# Designing a nanobody against a sigma 54-interacting transcriptional regulator

The surface this nanobody covers is mostly loop, with a short stretch of helix, and it mixes charged side chains with a few nonpolar ones. It belongs to a sigma 54-interacting transcriptional regulator from Enterobacteriaceae, and the sequence used may be a single domain of that protein. Every structure and binding effect described here is a computational prediction, not a measurement.

Target sequence: LNVLISGETGTGKELVAKAIHEASPRAVNPLVYLNCAALPESVAESELFGHVKGAVTGAISNRSGKFEMADNGTLFLDEIGELSLALQAKLLRVLQYGDIQRVGDDRSLRVDVRVLAAT

Starting nanobody: QVQLVESGGGLVQAGGSLRLSCAASESISSFFSMGWFRQAPGPEREFVATISIDDGITYYRNSVKGRFTISRDNAKNTVYLQMNNMKPEDTAVYYCAAGNRRKMKSVDSVDYWGQGTQVTVSS

Predicted structure:
């Protein structure tokens, strides 16, 4: 099950996310972190979903995204409200269907990721 | 069409070493993963070792950890499997594999297969 963590800045949300992950059946699998606040949309999209060569400026090779790195594990998305509405919609579809698409690629990939989000 | 060509198979004594090579017909940077599966007598190919092409993270079957090493040479479009301290149970046809998944650890995640090379370990 996916979880929203709410609280004031500096309240230890990362510690809560780590505790949730370590208490879960996924504890032996990766806990992957991304702070959404620090990145422009194209960088954030590529960080989340990866890209194929040539999909964005400077993309000289394929890159896997955070969802793939967190497969079978947990992805902690801090400051999720900082994502653009377009990225939030894309994220919701991923949560509903369990498929991702890399930037610049029409093919879908199946992932099994528990998402912990923080505002 | 993507082609994967294995070489380096053969007969080796137990405790010996072999190095397998897999040459790809296109840049290996066009895949997300490459690696090796094997099939002993029986119905299933099994995961041996794979490498995520973008960051070089490697995955090994538990029974080969510490004995086998996967590596790559991007300039030669080639992936290698160095097999040390070989055991009779390593006897199998070894298949090069490439795929669109970062973590390629099952046959379902493989998009391209080589034709296979026989490896036989004698006691």
């Amino acid at each position: 099950l996916n979880v929203l963590i709410s609280g004031e800045t500096g309240t230890g949300k990362e510690l809560v996310a780590k505790a949730i992950h370590e208490a879960s059946p996924r504890a032996v699998n990766p806990l992957v972190y991304l702070n959404c606040a620090a990145l422009p949309e194209s960088v954030a999209e590529s960080e989340l979903f990866g890209h194929v060569k040539g999909a964005v400026t400077g993309a000289i090779s394929n890159r896997s995204g955070k969802f793939e790195m967190a497969d079978n594990g947990t992805l902690f998305l801090d400051e999720i409200g900082e994502l653009s509405l377009a990225l939030q919609a894309k994220l919701l579809r991923v949560l509903q269907y369990g498929d991702i698409q890399r930037v610049g690629d029409d093919r879908s990939l199946r992932v099994d990721v528990r998402v912990l989000a923080a505002t | 069409q993507v082609q994967l060509v294995e070489s380096g198979g053969g007969l080796v004594q137990a405790g010996g070493s072999l190095r397998l090579s897999c040459a790809a017909s296109e840049s290996i940077s066009s895949f997300f993963s490459m690696g090796w599966f094997r099939q002993a007598p029986g119905p299933e190919r099994e995961f041996v070792a794979t490498i995520s092409i973008d960051d070089g993270i490697t995955y090994y079957r538990n029974s080969v950890k510490g004995r086998f090493t996967i590596s790559r040479d991007n300039a030669k479009n080639t992936v290698y499997l160095q097999m040390n301290n070989m055991k009779p149970e390593d006897t199998a046809v070894y298949y090069c594999a490439a795929g669109n998944r970062r973590k390629m650890k099952s046959v379902d995640s493989v998009d391209y297969w080589g034709q296979g090379t026989q490896v036989t370990v004698s006691s």

Residues are numbered sequentially along each chain, without an antibody numbering scheme. Substitutions are always in the binder, and each round is compared with the reference, meaning the best design so far. Both chains start with an Arg102, so its owner is specified.

## Round 1

Lys103Arg changes a CDR3 residue that only grazes target Asp71. Predicted binding is on par with that of the reference, which stays. The arginine hydrogen-bonds to the backbone of Asp71, but this extra link between residues that were already close seems to add little.

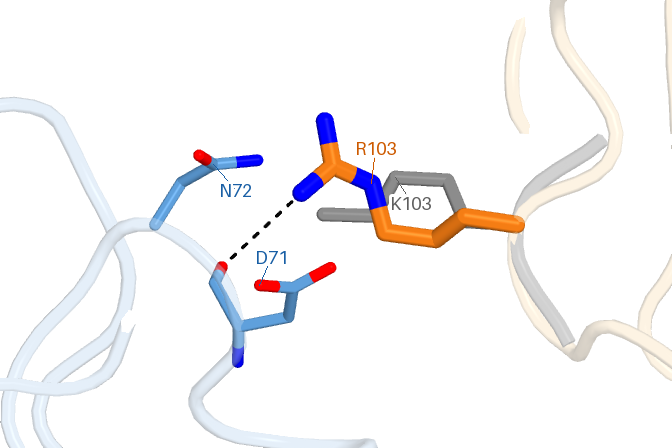
Lys103Arg near target Asp71 and Asn72, with the old side chain gray, the new one orange and the target's residues blue. Dashes in these pictures mark polar contacts in a single prediction; the description keeps to bonds found in a majority of the models.

## Round 2

Phe32Asp and Asn100Gln come together. In CDR1, Phe32 rests against target Val52, Asn62 and Arg102. In CDR3, Asn100 hydrogen-bonds to target Arg102 and Arg107 and also leans on the latter.

The prediction marks this as a much worse binder, and it has no reliable pose. Trading a packed ring for a small acid could be costly, as could lengthening a well-placed amide, but the two cannot be separated.

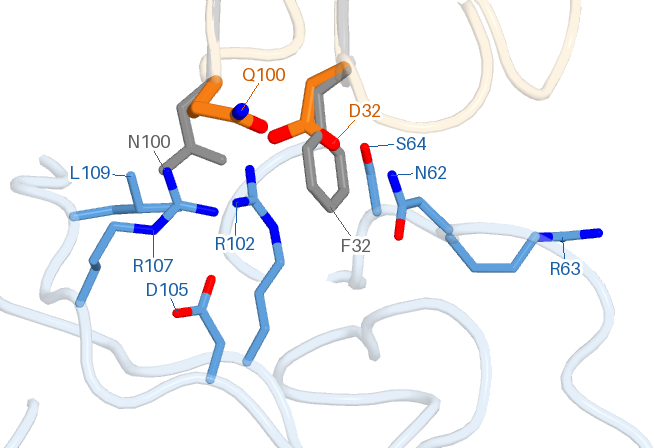
Phe32Asp and Asn100Gln laid onto the reference pose, near target Asn62, Arg102 and Arg107.

## Round 3

Arg102Tyr replaces the binder's CDR3 arginine that lies against target Ser64 and Glu68. Probably, the binder holds the target just as tightly, and the reference stays.

The tyrosine keeps both contacts, reaches Met69 and hydrogen-bonds through its backbone to Glu68. Binder Lys103 gains a hydrogen bond to the Met69 backbone, while binder Asp54 loses one to target Ser64 and Asn100 loses one to target Arg107. These gains and losses may cancel.

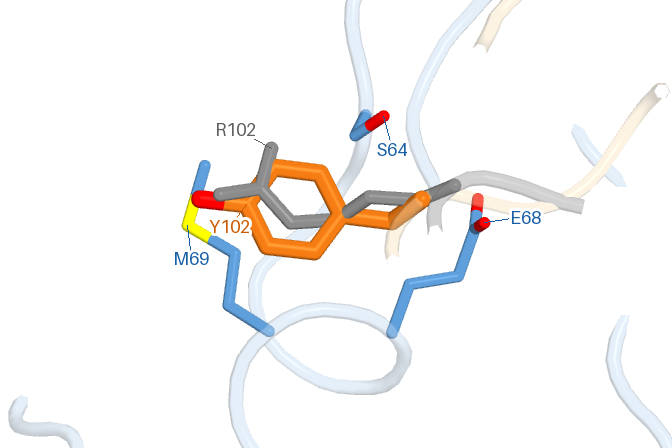
Arg102Tyr beside target Ser64, Glu68 and Met69.

## Round 4

Phe31Gln alters a CDR1 residue that brushes target Asn62, and Arg102His shortens the binder side chain lying on target Ser64 and Glu68. The computed effect on binding is a large reduction, and no dependable pose emerges. Glutamine may remove a ring that supports CDR1, or histidine may cover too little of the target.

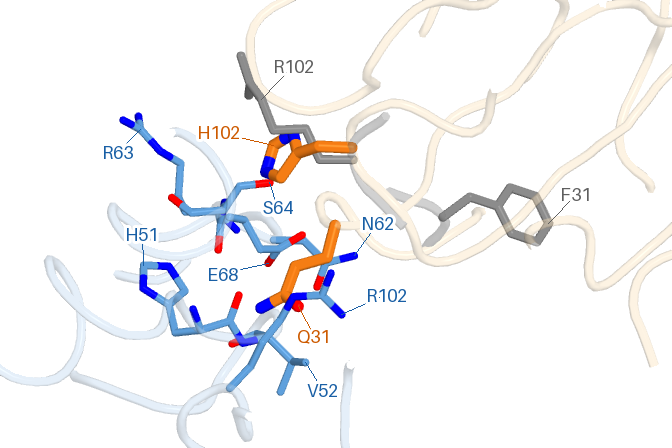
Phe31Gln and Arg102His laid onto the reference pose, near target Asn62, Ser64 and Glu68.

## Round 5

Phe31Leu and Phe32Arg replace both CDR1 rings, the first skimming target Asn62 and the second seated on target Val52, Asn62 and Arg102. Predicted binding is far worse than that of the reference, and the binder's placement is uncertain. A positive charge could be unwelcome beside target Arg102, though the leucine may also contribute.

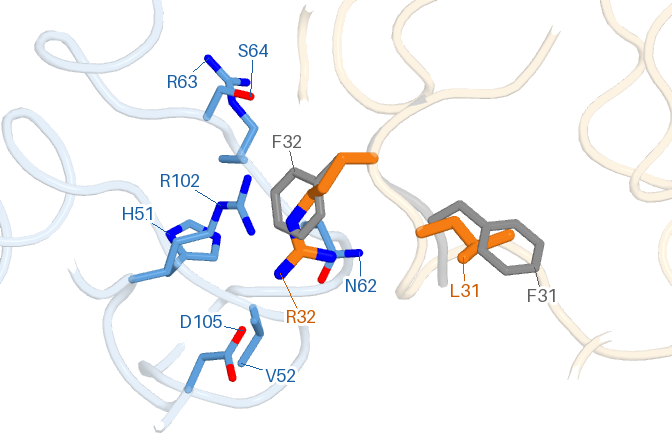
Phe31Leu and Phe32Arg laid onto the reference pose, near target Val52, Asn62 and Arg102.

## Round 6

Ser29Asn is paired with Phe31Leu in CDR1. The Ser29 backbone hydrogen-bonds to target Asn62, which Phe31 touches only lightly. This is probably a worse binder, with no trustworthy pose. A backbone bond needs no particular side chain, so the loss may reflect a change in loop shape caused by either substitution.

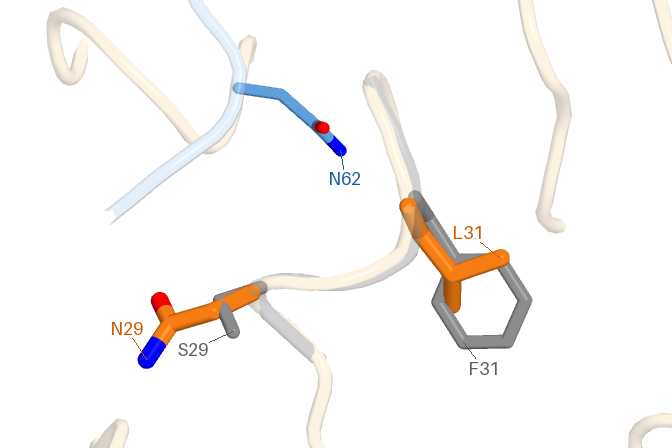
Ser29Asn and Phe31Leu laid onto the reference pose, near target Asn62.

## Round 7

Asn100Thr and Arg101Leu change adjacent CDR3 residues. Asn100 hydrogen-bonds to target Arg102 and Arg107, while Arg101 forms a salt bridge with target Asp71 and a hydrogen bond to the backbone of target Arg110.

The pair is expected to leave the binder holding the target less tightly, and the pose is unresolved. Leucine can make neither of arginine's polar links, and threonine is shorter than asparagine, so either could be responsible.

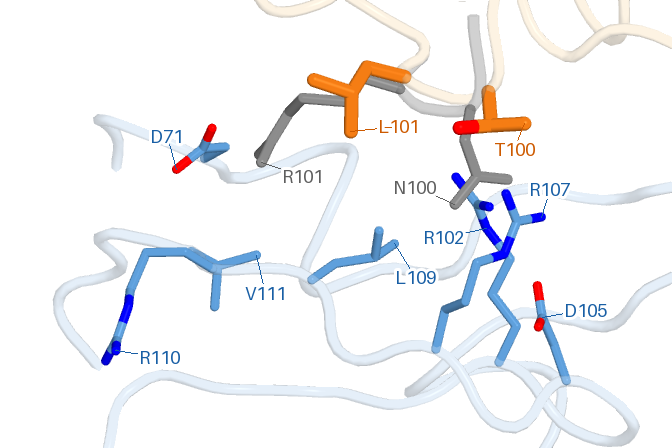
Asn100Thr and Arg101Leu near target Asp71, Arg102, Arg107 and Arg110.

## Round 8

Asp54Glu lengthens a CDR2 acid that sits against target Arg63 and hydrogen-bonds to both the side chain and the backbone of target Ser64. The predicted effect on binding is a large improvement, and this design becomes the reference.

Glutamate keeps those contacts and also nestles against Ser64. Its extra methylene plausibly lets the same charge settle more comfortably on this loop.

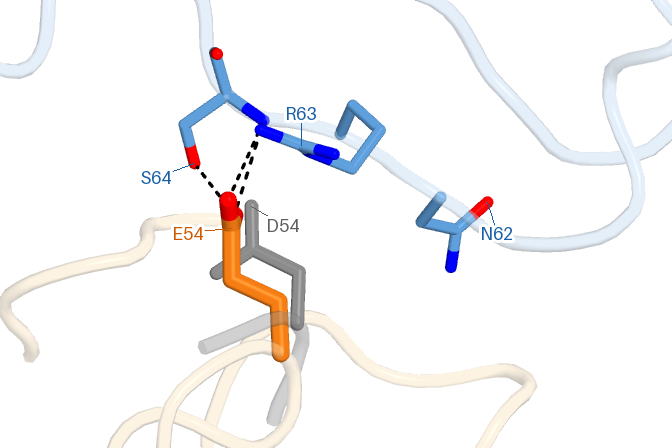
Asp54Glu beside target Asn62, Arg63 and Ser64.

## Round 9

Arg101Gln replaces the CDR3 residue that links target Asp71 and the Arg110 backbone. Modelled binding is worse than that of the reference.

The glutamine makes only glancing contact with target Glu68, Arg102 and Leu109, and the binder's own Arg102 comes away from target Ser64. A shorter, neutral side chain gives up both polar links, which suggests that this position needs arginine's reach and charge.

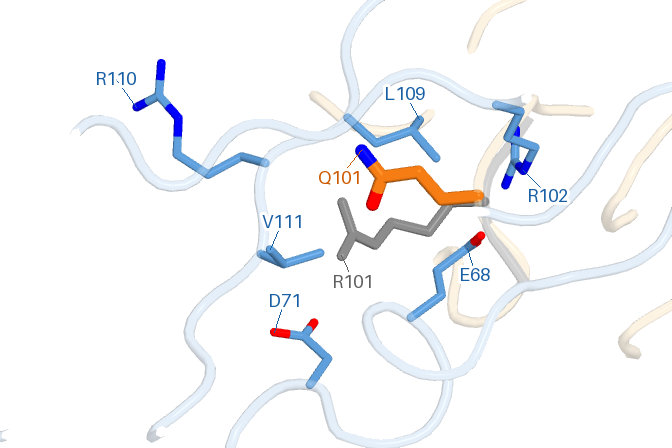
Arg101Gln near target Glu68, Asp71, Arg102, Leu109 and Arg110.

## Round 10

Phe32Glu replaces the ring on target Val52, Asn62 and Arg102, and Asp111Lys reverses a CDR3 charge that forms a salt bridge with target Arg107 in the reference. The variant is predicted to be a much worse binder, and it cannot be placed with confidence. Lost ring packing and repulsion between lysine and Arg107 are both plausible causes.

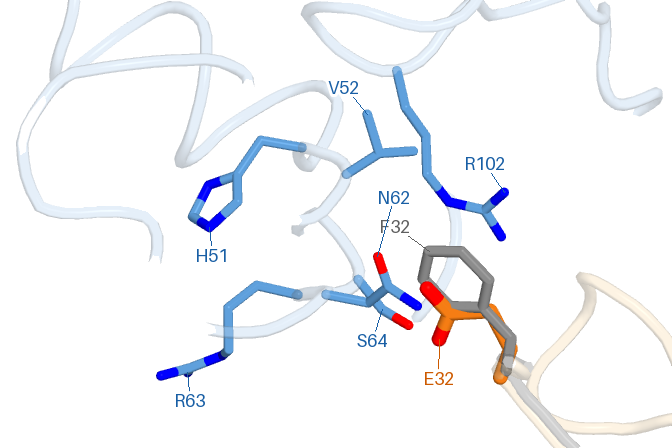
Phe32Glu laid onto the reference pose, near target Val52, Asn62 and Arg102.

## Round 11

Glu54Asp shortens the acid on target Arg63 and Ser64, and Asn100Arg replaces the amide bonded to target Arg102 and Arg107. Probably, the two leave the binder gripping the target far less tightly.

Asp54 keeps the Ser64 hydrogen bonds but loses its packing. Arg100 retains the backbone bond to target Arg102 and lies on target Arg107 and Leu109, but it loses the side-chain hydrogen bonds and brings like charges together. Binder Arg102 also loses contact with target Ser64 and Glu68. Undoing round 8 could explain much of the drop, so the cost of the arginine is unclear.

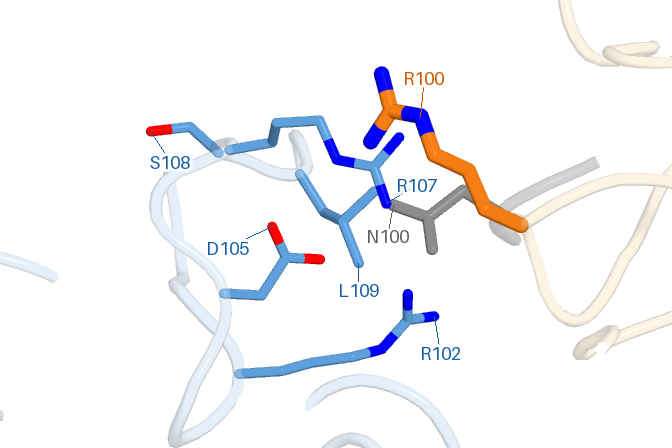
Asn100Arg near target Arg102, Arg107 and Leu109.

## Round 12

Phe31Tyr adds a hydroxyl to the CDR1 ring that just reaches target Asn62. The computed effect on binding is a large reduction, with no credible pose. So light a contact does not explain this. The ring may help shape CDR1 in a space with no room for a polar tip.

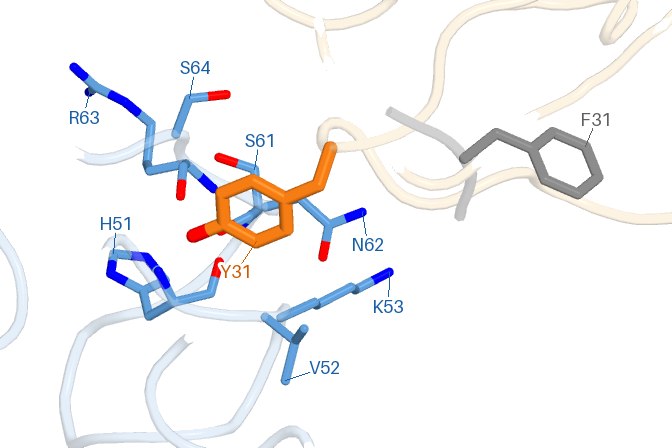
Phe31Tyr laid onto the reference pose, near target Val52, Asn62 and Arg63.

## Round 13

Arg102Tyr is combined with Ser109Asp in CDR3. In the reference, binder Arg102 rests on target Ser64 and hydrogen-bonds through its backbone to Glu68, while Ser109 has no lasting target contact. Predicted binding is better than that of the reference, and both substitutions are carried forward.

Tyr102 keeps the backbone bond and spreads across target Ser64, Glu68 and Met69. Asp109 likewise makes no persistent contact. Because the tyrosine was neutral in round 3, the gain could come from its pairing with Glu54, an indirect effect of Asp109, or both.

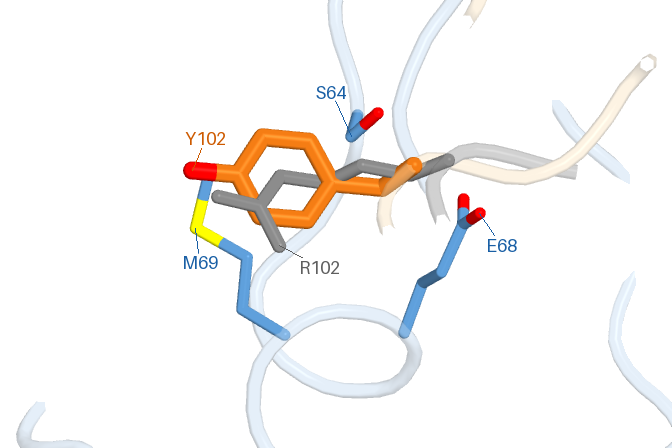
Arg102Tyr against target Ser64, Glu68 and Met69.

## Round 14

Tyr102Asn puts a small amide in place of the binder ring covering target Ser64, Glu68 and Met69. The prediction labels this a much worse binder.

Asparagine keeps the backbone bond to Glu68 and adds a hydrogen bond to Ser64, but the packing is gone. Since arginine and tyrosine both serve here, a large side chain seems to matter more than an extra hydrogen bond.

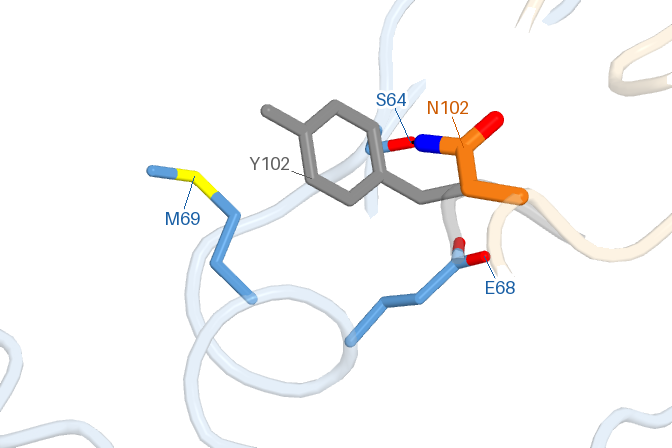
Tyr102Asn beside target Ser64, Glu68 and Met69.

## Round 15

Phe32Asn replaces the CDR1 ring that sits on target Val52, Asn62 and Arg102. Probably, the binder now holds the target far less tightly, and no convincing pose is found. This substitution isolates position 32 and adds no charge, which points to the loss of a large nonpolar surface as the cause.

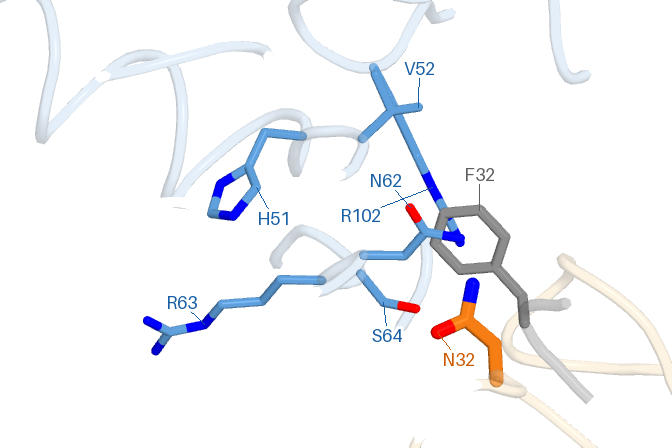
Phe32Asn laid onto the reference pose, near target Val52, Asn62 and Arg102.

## Round 16

Ser30Leu enlarges a CDR1 residue at the fringe of target Asn62, and Phe32His changes the ring on target Val52, Asn62 and Arg102. The predicted effect on binding is a large reduction, and the pose is in doubt. Histidine is aromatic but smaller and more polar than phenylalanine, so it may fill the site poorly. The leucine could also disturb the loop.

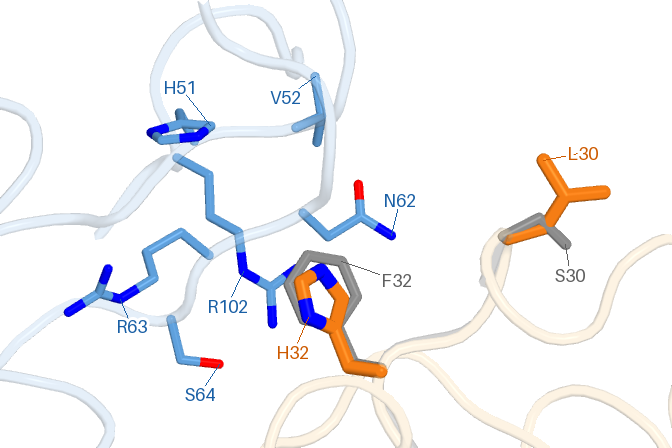
Ser30Leu and Phe32His laid onto the reference pose, near target Val52, Asn62 and Arg102.

## Round 17

Glu54Asp and Asn100Arg are applied to the reference that carries Tyr102 and Asp109. Glu54 lies on target Arg63 and Ser64, and Asn100 bonds to target Arg102 and Arg107. Computed binding is far worse than that of the reference.

Asp54 keeps Arg63 and the bond to the Ser64 backbone, but loses its other Ser64 contacts. Arg100 keeps only its backbone hydrogen bond and its packing on the like-charged Arg107. Binder Phe32 gains contact with target Arg63, and Lys103 bonds to the target Asp71 backbone, apparently without making up the loss. As in round 11, both substitutions may contribute.

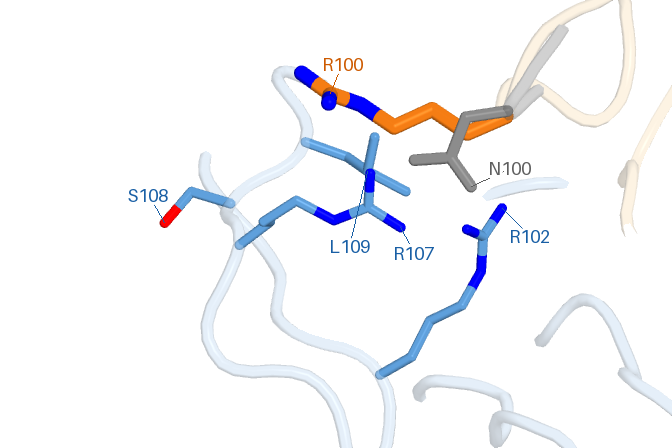
Asn100Arg near target Arg102, Arg107 and Leu109.

## The resulting design and what the target favors

The best design is the one from round 13, carrying Asp54Glu, Arg102Tyr and Ser109Asp. It is predicted to bind far better than the starting nanobody, and its modelled interface is moderately confident.

Final nanobody: QVQLVESGGGLVQAGGSLRLSCAASESISSFFSMGWFRQAPGPEREFVATISIEDGITYYRNSVKGRFTISRDNAKNTVYLQMNNMKPEDTAVYYCAAGNRYKMKSVDDVDYWGQGTQVTVSS

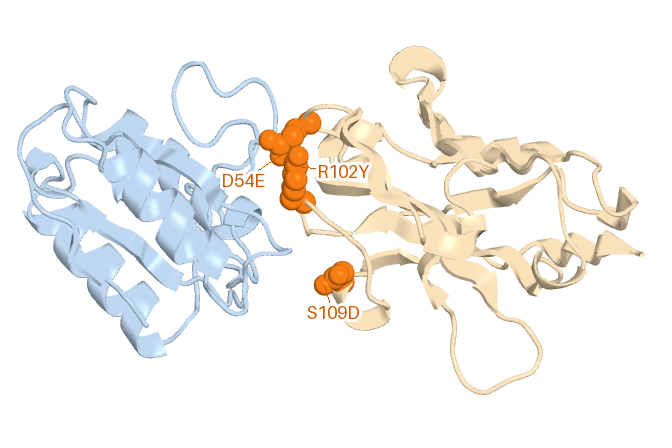
The whole final complex, with the target pale blue, the binder pale orange and the side chains that differ from the start as orange spheres.

In CDR1, the predictions favor phenylalanine at position 32, covering target Val52, Asn62 and Arg102. Every variant with a polar or charged residue there fares much worse. They also favor keeping Phe31, despite its light contact, while the Ser29 backbone supplies a bond to target Asn62. In CDR2, they prefer glutamate to aspartate at position 54, against target Arg63 and Ser64.

In CDR3, they favor Arg101 for target Asp71 and the Arg110 backbone, and a large side chain such as tyrosine at position 102 for the patch formed by target Ser64, Glu68 and Met69. Binder Asn100 and Asp111 offer a hydrogen-bonding amide and an acid to the target's arginines, and both look worth keeping, although neither is tested alone. Position 103 accepts lysine or arginine, and the role of Asp109 is unresolved.

Overall, the predictions argue against replacing the CDR1 rings, shrinking binder residues 54, 101 or 102 and, more tentatively, placing positive charge beside target Arg102 and Arg107.